Side-chain swaps in a minibinder against a Bacillaceae racemase family protein

A tryptophan set in a loop is the most distinctive residue of this site on an aspartate/glutamate racemase family protein from Bacillaceae. The rest of the site combines aromatic and aliphatic side chains, scattered charges and a stretch of strand. The binder is a helical miniprotein of 85 residues. All structures and outcomes here come from a prediction model rather than from measurement, so real binding may differ.

Target sequence: MKQIGIVGGLGPESTVEYYQSIIKRFQEKKGTLQVLPELYINNINMYNIFQYISEWRLDDLIAYVGNAARKLEQLGADGIIIAANTPHIVFDEVQK

Starting binder sequence: SEEERLAEELITMLEDAIKNTPLSDSERDNLEILLDIVKKAQGASLERLKFLQRVVDSHVDAVRNPKEHKRRIVDKAFNILFGLN

Here is the predicted structure of the unmutated complex.
């Protein structure tokens, strides 16, 4: 079974909504409520992200999100989702 | 200037979203933070303002199309769980 890593906290309420929706759709696909997906959530501080943006600190922004994603990969996540309103350019740099 | 026009456009977009979109307290706070960031960046380079435009567009889209935004993220999770298709 594949494992998913989620970089969350961007915002925290949305992360809860994504978590719940992922579980619901996984169970719908499997056709039973007696199964759950295996997942990790690394909840990071979105106000650090806002600070980096306000200060034009793109390298720090990329490093902050990238470190969060790397931790999920190190745990065994088979794919990483950045569950946020983060610009695609930051996401692209993190995947490199 | 193009920089001034872009900054004004972003401010208008954020103010409109704040005024006319049903927002949770946290969504409102986030848009207000972005509005302040853009207002303080009005003398910034075009490169910085275009990056802010991408950030603003993403946040405004999320509050105006919350079901679609959530669906896109959940779809990505689904593709990972069942293989990259």
């Amino acid at each position: 079974m594949k494992q998913i890593g989620i970089v969350g906290g961007l915002g925290p309420e949305s992360t809860v909504e994504y978590y719940q929706s992922i579980i619901k759709r996984f169970q719908e696909k499997k056709g039973t409520l007696q199964v759950l997906p295996e997942l990790y959530i690394n909840n990071i501080n979105m106000y650090n992200i806002f600070q980096y943006i306000s200060e034009w600190r793109l390298d720090d922004l990329i490093a902050y999100v990238g470190n969060a994603a790397r931790k999920l990969e190190q745990l065994g996540a088979d794919g990483i989702i950045i569950a946020a309103n983060t610009p695609h350019i930051v996401f692209d740099e993190v995947q490199k | 200037s193009e920089e001034e026009r872009l900054a004004e456009e972003l401010i208008t977009m954020l103010e409109d979203a704040i005024k006319n979109t049903p927002l949770s307290d946290s969504e409102r706070d986030n848009l207000e933070i972005l509005l302040d960031i853009v207002k303080k960046a009005q003398g910034a380079s075009l490169e910085r303002l275009k990056f802010l435009q991408r950030v603003v567009d993403s946040h405004v889209d999320a509050v105006r199309n919350p079901k679609e935004h959530k669906r896109r993220i959940v779809d990505k999770a689904f593709n990972i769980l069942f293989g990259l298709n």

The first design, I33L+E47P+F51L, is predicted to boost binding over the starting binder. In the binder's second helix, Leu33 lies against the target's Tyr47 and Phe50, as isoleucine did. In its third helix, Pro47 only grazes the target's Trp56, where glutamate rested on it. Leu51 keeps the phenylalanine's contacts with target Trp56, Leu58 and Ile89, gives up Ile53 and Pro87, and reaches Glu93. A smaller hydrophobic side chain may fit this patch more easily, though the swaps cannot be credited separately. All three are carried forward.

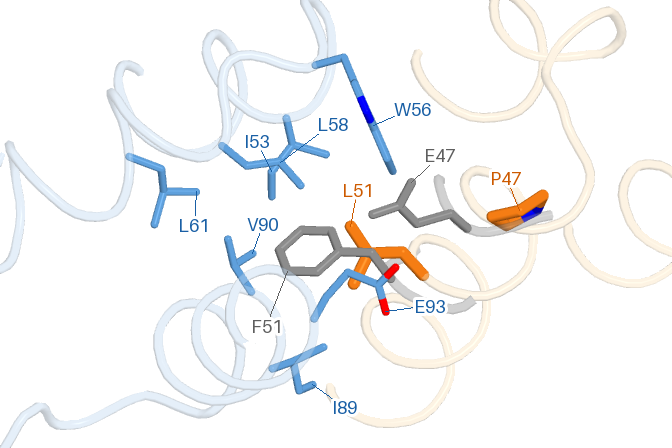
F51L and E47P near target Trp56, Leu58 and Ile89, with old side chains gray, new ones orange and target residues blue. Throughout, dashed lines are the polar contacts of just the one model drawn; the text goes by what most predictions agree on, which may be fewer bonds.

I37K+R48K+V74F is predicted to diminish binding sharply relative to the best design so far, and is dropped. The model finds no reliable placement for this binder, so only the old contacts are known. Binder Ile37 lay on target Phe50 and Ser54, Arg48 on Trp56, and Val74, in the fourth helix, on Ser21 and Ile22. A charge beside the phenylalanine or a rigid ring in place of valine could each be disruptive.

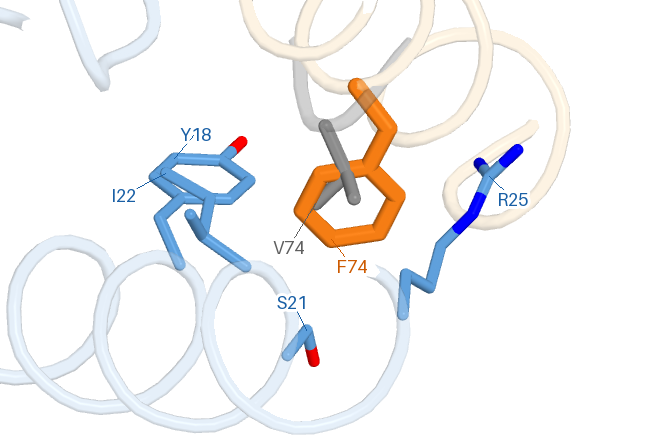
V74F beside target Tyr18, Ser21, Ile22 and Arg25.

With L34M+L81I, the complex is predicted to be strongly destabilized, and neither swap is kept. Binder Met34 retains the leucine's contact with target Phe50. Binder Ile81 stays on target Ile4, trades Pro37 for Met1 and Phe26, and forms a backbone hydrogen bond with Lys2. These contacts do not explain so large a loss.

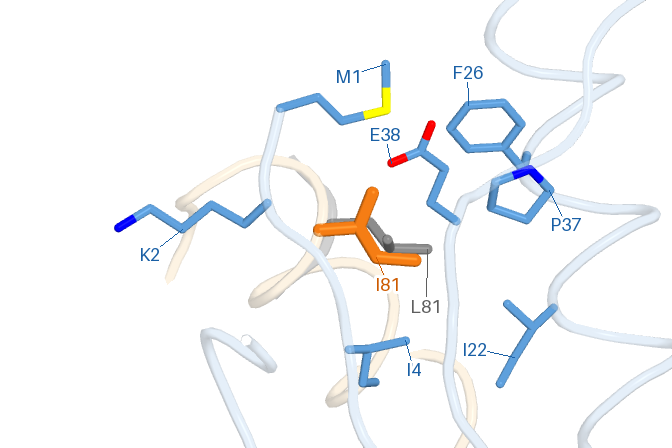
L81I among target Met1, Lys2, Ile4, Phe26 and Pro37.

V55F+I73R is also predicted to destabilize the complex substantially and is set aside. At binder position 55, phenylalanine leaves the valine's partner, target Thr86, for Ile53, Leu61 and Pro87. Binder Arg73 keeps target Tyr18, loses Ala83 and hydrogen bonds to the backbone of Ile82 and Ala84. Meanwhile binder Leu51 comes away from target Trp56 and Leu58, suggesting that the larger side chains unsettle the existing fit.

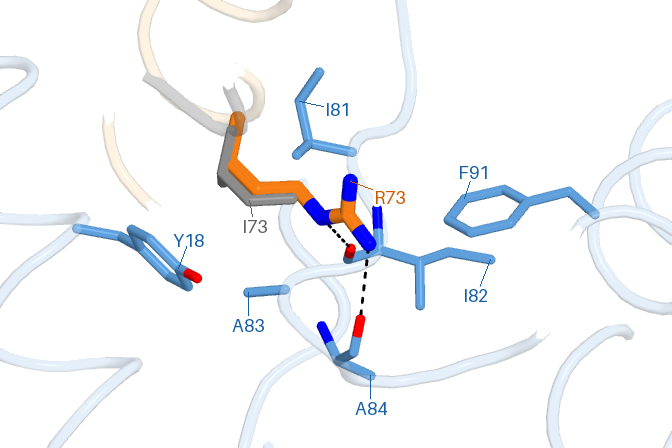
I73R near target Tyr18, Ile82, Ala83 and Ala84.

The pair L10I+G83D is predicted to boost binding. Neither position, in the binder's first and fourth helices respectively, touches the target consistently before or after the swap, and binder Val74 loses its contact with target Ile22. The interface therefore offers no explanation, although an effect on the binder's own fold is possible. This becomes the best design so far.

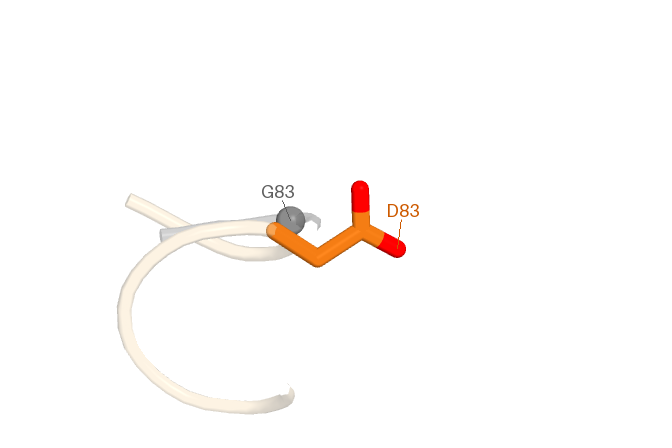
G83D, with no target residue close enough to be drawn.

L33I+P47I+V74Q is predicted to leave binding essentially unchanged, so the best design so far stands. Binder Ile33 covers target Tyr47 and Phe50 just as leucine did, and Ile47, like proline, only brushes Trp56, now along with Glu93. Binder Gln74 keeps the valine's contacts with target Tyr18 and Ser21 but loses Arg25. These positions appear to allow some variety, unless opposing effects cancel.

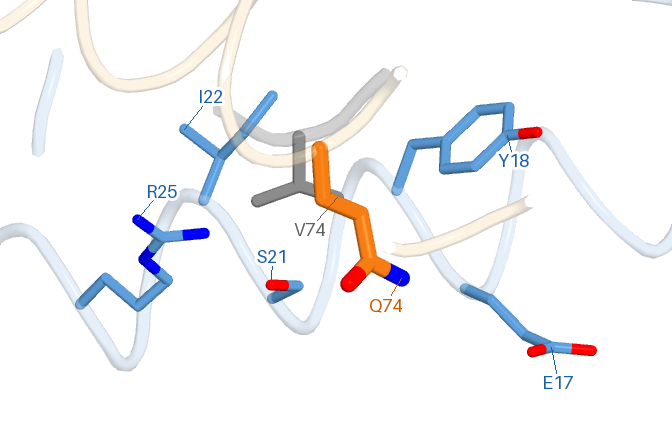
V74Q beside target Tyr18, Ser21 and Arg25.

A17V+K76R+F82D is predicted to stabilize the complex. Binder position 17 has no lasting target contact in either form. In the fourth helix, Arg76 keeps the lysine's contact with target Ile81 and adds hydrogen bonds to Asn85 and the backbone of Ile82 and Ala84, a role well suited to its guanidinium group. Binder Asp82 forms a salt bridge with target Lys29, where phenylalanine lay against Phe26 and Lys29. Both polar gains plausibly contribute, and all three swaps join the best design so far.

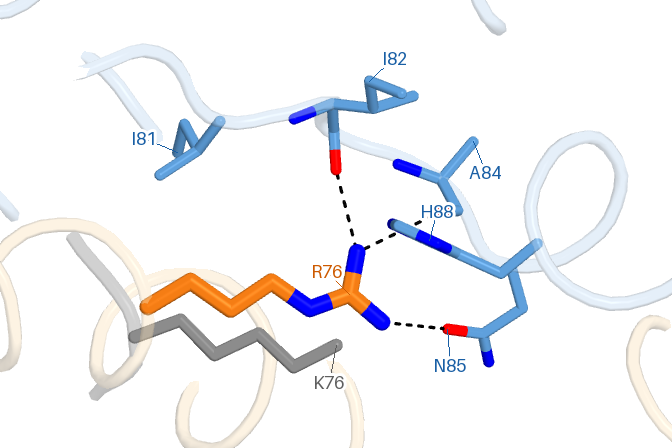
K76R near target Ile81, Ile82, Ala84 and Asn85.

L33F+R54F+F78D is predicted to diminish binding severely and is discarded, with no dependable model of the complex. The swaps enlarge binder Leu33 beside target Tyr47 and Phe50, remove Arg54 from its salt bridge with target Glu93, and replace the Phe78 ring that spanned target Ile22, Arg25, Phe26 and Lys29. A short carboxylate is unlikely to replace that broad nonpolar contact, even near basic residues.

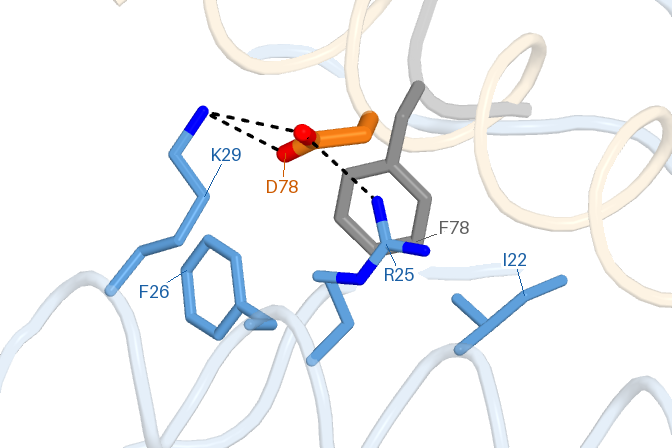
F78D with target Ile22, Arg25, Phe26 and Lys29.

For L34K+R71E, the prediction is a much destabilized complex, and the swaps are not retained. Binder Lys34 still meets target Phe50 but brings a charge to a contact that leucine kept nonpolar. Binder Glu71 loses the arginine's marginal contact with target Arg25 and gains no salt bridge. Further off, binder Leu51 leaves target Ile89 and Glu93. Since methionine at 34 also accompanied a loss, leucine's shape may matter as well as its neutrality.

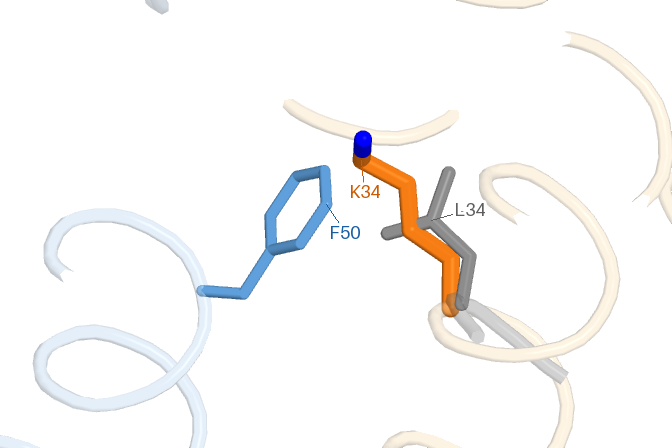
L34K beside target Phe50.

S24Y+I37M+I73Y is predicted to destabilize the complex markedly and goes no further. Binder loop position 24 shifts from skimming target Glu13 to skimming Glu17, while Met37 adds target Ile53 to the isoleucine's Phe50 and Ser54. Binder Tyr73 keeps target Tyr18, Ala83 and Ala84 and gains hydrogen bonds to Ala84 and Asn85. However, binder Arg76 loses target Ile81 and its bonds to the backbone of Ile82 and Ala84. Tyrosine may compete for the same space, and as with arginine at 73, new hydrogen bonds bring no net benefit.

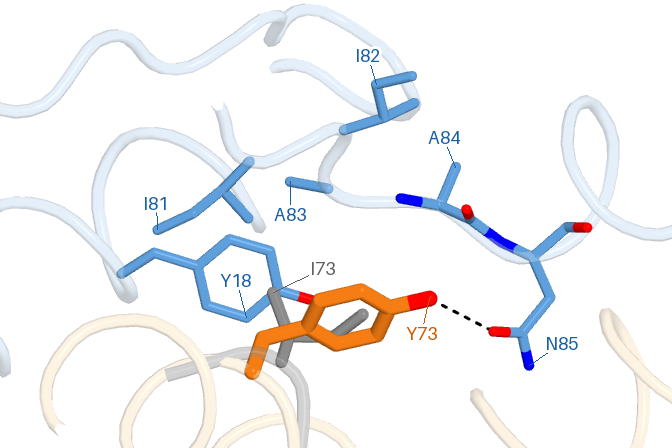
I73Y near target Tyr18, Ala83, Ala84 and Asn85.

The combination N30F+H69L+F78W is predicted to diminish binding greatly and is rejected. At binder position 30, phenylalanine meets target Gly11 and Met46, whereas asparagine met Phe50. Binder Leu69 cannot make the histidine's hydrogen bond to target Tyr18 and hardly reaches that residue. Binder Trp78 keeps target Phe26 and Lys29 but loses Ile22 and Arg25, so the larger ring seems a poorer match for this surface.

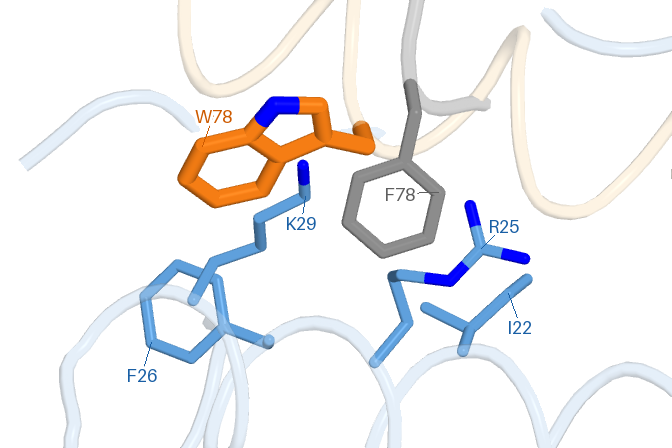
F78W with target Ile22, Arg25, Phe26 and Lys29.

S26V+V55T+D82E is predicted to leave the complex heavily destabilized and is not adopted. Binder Val26 lacks the hydroxyl through which serine bonded to target Glu13. Binder Thr55 contacts target Ile53 rather than Thr86, and the neighboring Leu51 loses target Leu58 and Ile89. Binder Glu82 preserves the aspartate's salt bridge with target Lys29, which makes the other swaps the likelier causes.

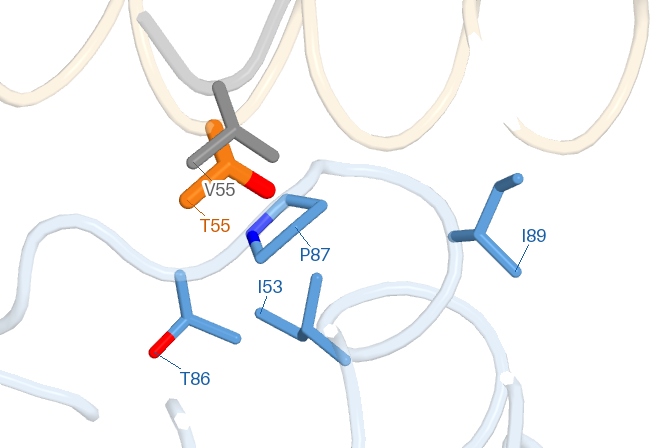
V55T among target Ile53, Thr86, Pro87 and Ile89.

L51F+R54K+D82F is predicted to diminish binding by a wide margin, leaving the best design so far in place. Binder Phe51 gives up target Glu93 and adds Ile53, Pro87 and Val90, but salt bridges disappear at the other swapped positions. Binder Lys54 rests on target Pro87 instead of pairing with Glu93, and Phe82 returns to target Phe26, Lys29 and Lys30 without a charge. Wider nonpolar contact apparently does not compensate.

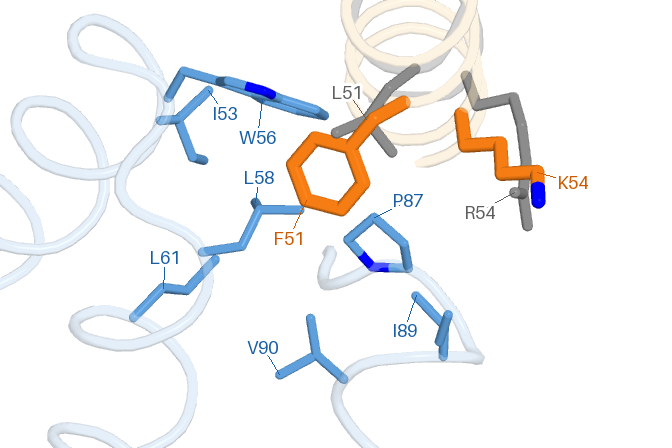
L51F and R54K near target Ile53, Trp56, Leu58, Pro87 and Ile89.

With L51F+H69R+R76E, binding is again predicted to be greatly diminished, and the design is abandoned. Binder Arg69 keeps the histidine's hydrogen bond to target Tyr18 and adds one to Asn85. Binder Glu76 still touches target Ile81 but loses all the arginine's hydrogen bonds, as a carboxylate cannot donate them. Binder Phe51 spreads onto target Ile53, Pro87 and Val90 and leaves Ile89 and Glu93. As in the previous design, binder Val55 loses target Thr86 and Ser58 loses its bond to Asn85, hinting that the ring displaces the third helix.

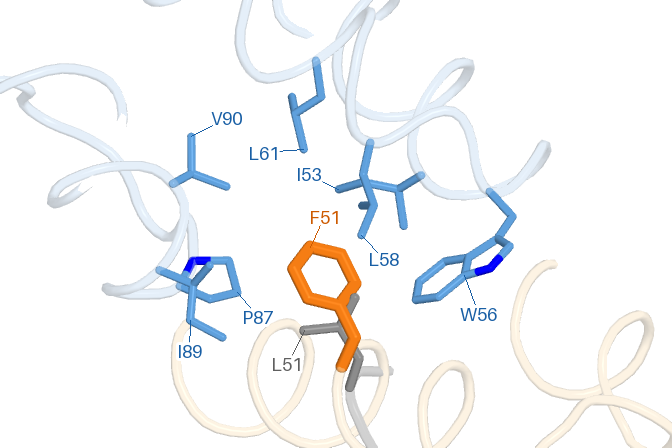
L51F among target Ile53, Trp56, Leu58, Pro87 and Val90.

P47D+D75E is predicted to destabilize the complex considerably and is not taken up. Binder Asp47, like proline, stays at the fringe of target Trp56, though it also approaches the like-charged Glu93. Binder Glu75 loses the aspartate's salt bridge with target Arg25, and Arg76 loses its bond to the backbone of target Ile82. The charge at 75 is unchanged, so side-chain length may be important there.

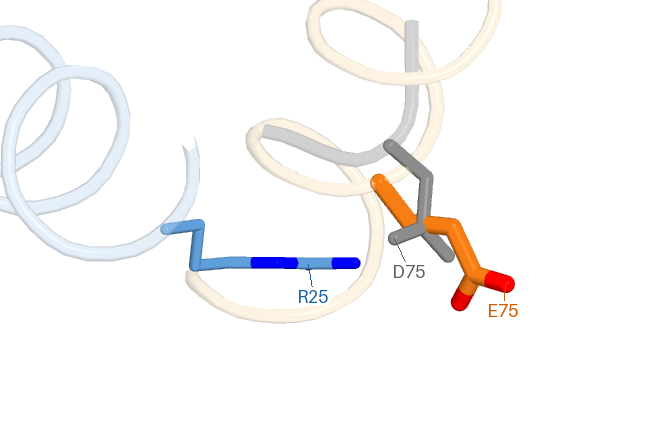
D75E beside target Arg25.

S58L+F78I is predicted to diminish binding steeply, yields no trustworthy binding geometry, and is dropped. Leucine removes the hydroxyl that linked binder Ser58 to target Asn85. Isoleucine replaces the binder's Phe78 ring over target Ile22, Arg25, Phe26 and Lys29. Every replacement at 78 has accompanied a large loss, which suggests a preference for phenylalanine's size and flatness, although none was tested alone.

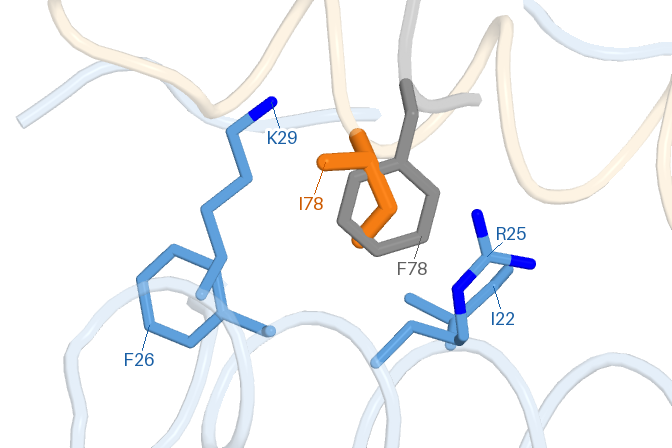
F78I with target Ile22, Arg25, Phe26 and Lys29.

The best design overall carries L10I+A17V+I33L+E47P+F51L+K76R+F82D+G83D. It is predicted to boost binding greatly over the start, and its interface is modelled with confidence.

Final binder sequence: SEEERLAEEIITMLEDVIKNTPLSDSERDNLELLLDIVKKAQGASLPRLKLLQRVVDSHVDAVRNPKEHKRRIVDRAFNILDDLN

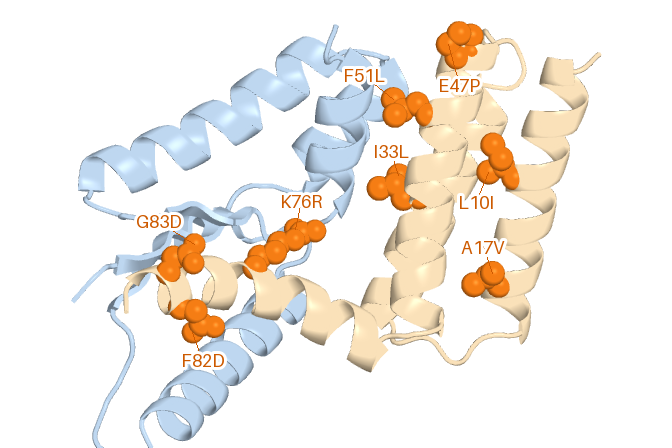
The whole final complex, with the target pale blue, the binder pale orange and side chains that differ from the start as orange spheres.

Because the swaps always came in groups, preferences at single positions remain inferences. The predictions favor moderately sized aliphatic side chains on the target's Tyr47 and Phe50, supplied by binder Leu33, Leu34 and Ile37, with isoleucine apparently acceptable at 33. They favor binder Leu51 against target Trp56, Leu58 and Ile89, and Val55 against Thr86. On the fourth helix, they favor Ile73 at target Tyr18 and Ala83, and Phe78 across Ile22 and Phe26.

Around these contacts, the predictions favor well-placed polar groups. Binder Arg76 donates hydrogen bonds to the target backbone at Ile82 and Ala84. Binder Arg54, Asp75 and Asp82 pair with target Glu93, Arg25 and Lys29 respectively, while binder Ser26, Ser58 and His69 hydrogen bond to target Glu13, Asn85 and Tyr18. The changes to avoid, on this evidence, are extra bulk at binder positions 51, 55 and 73, charges against target Phe50, replacement of binder Phe78, and swaps that break these polar links, even when they add contacts elsewhere.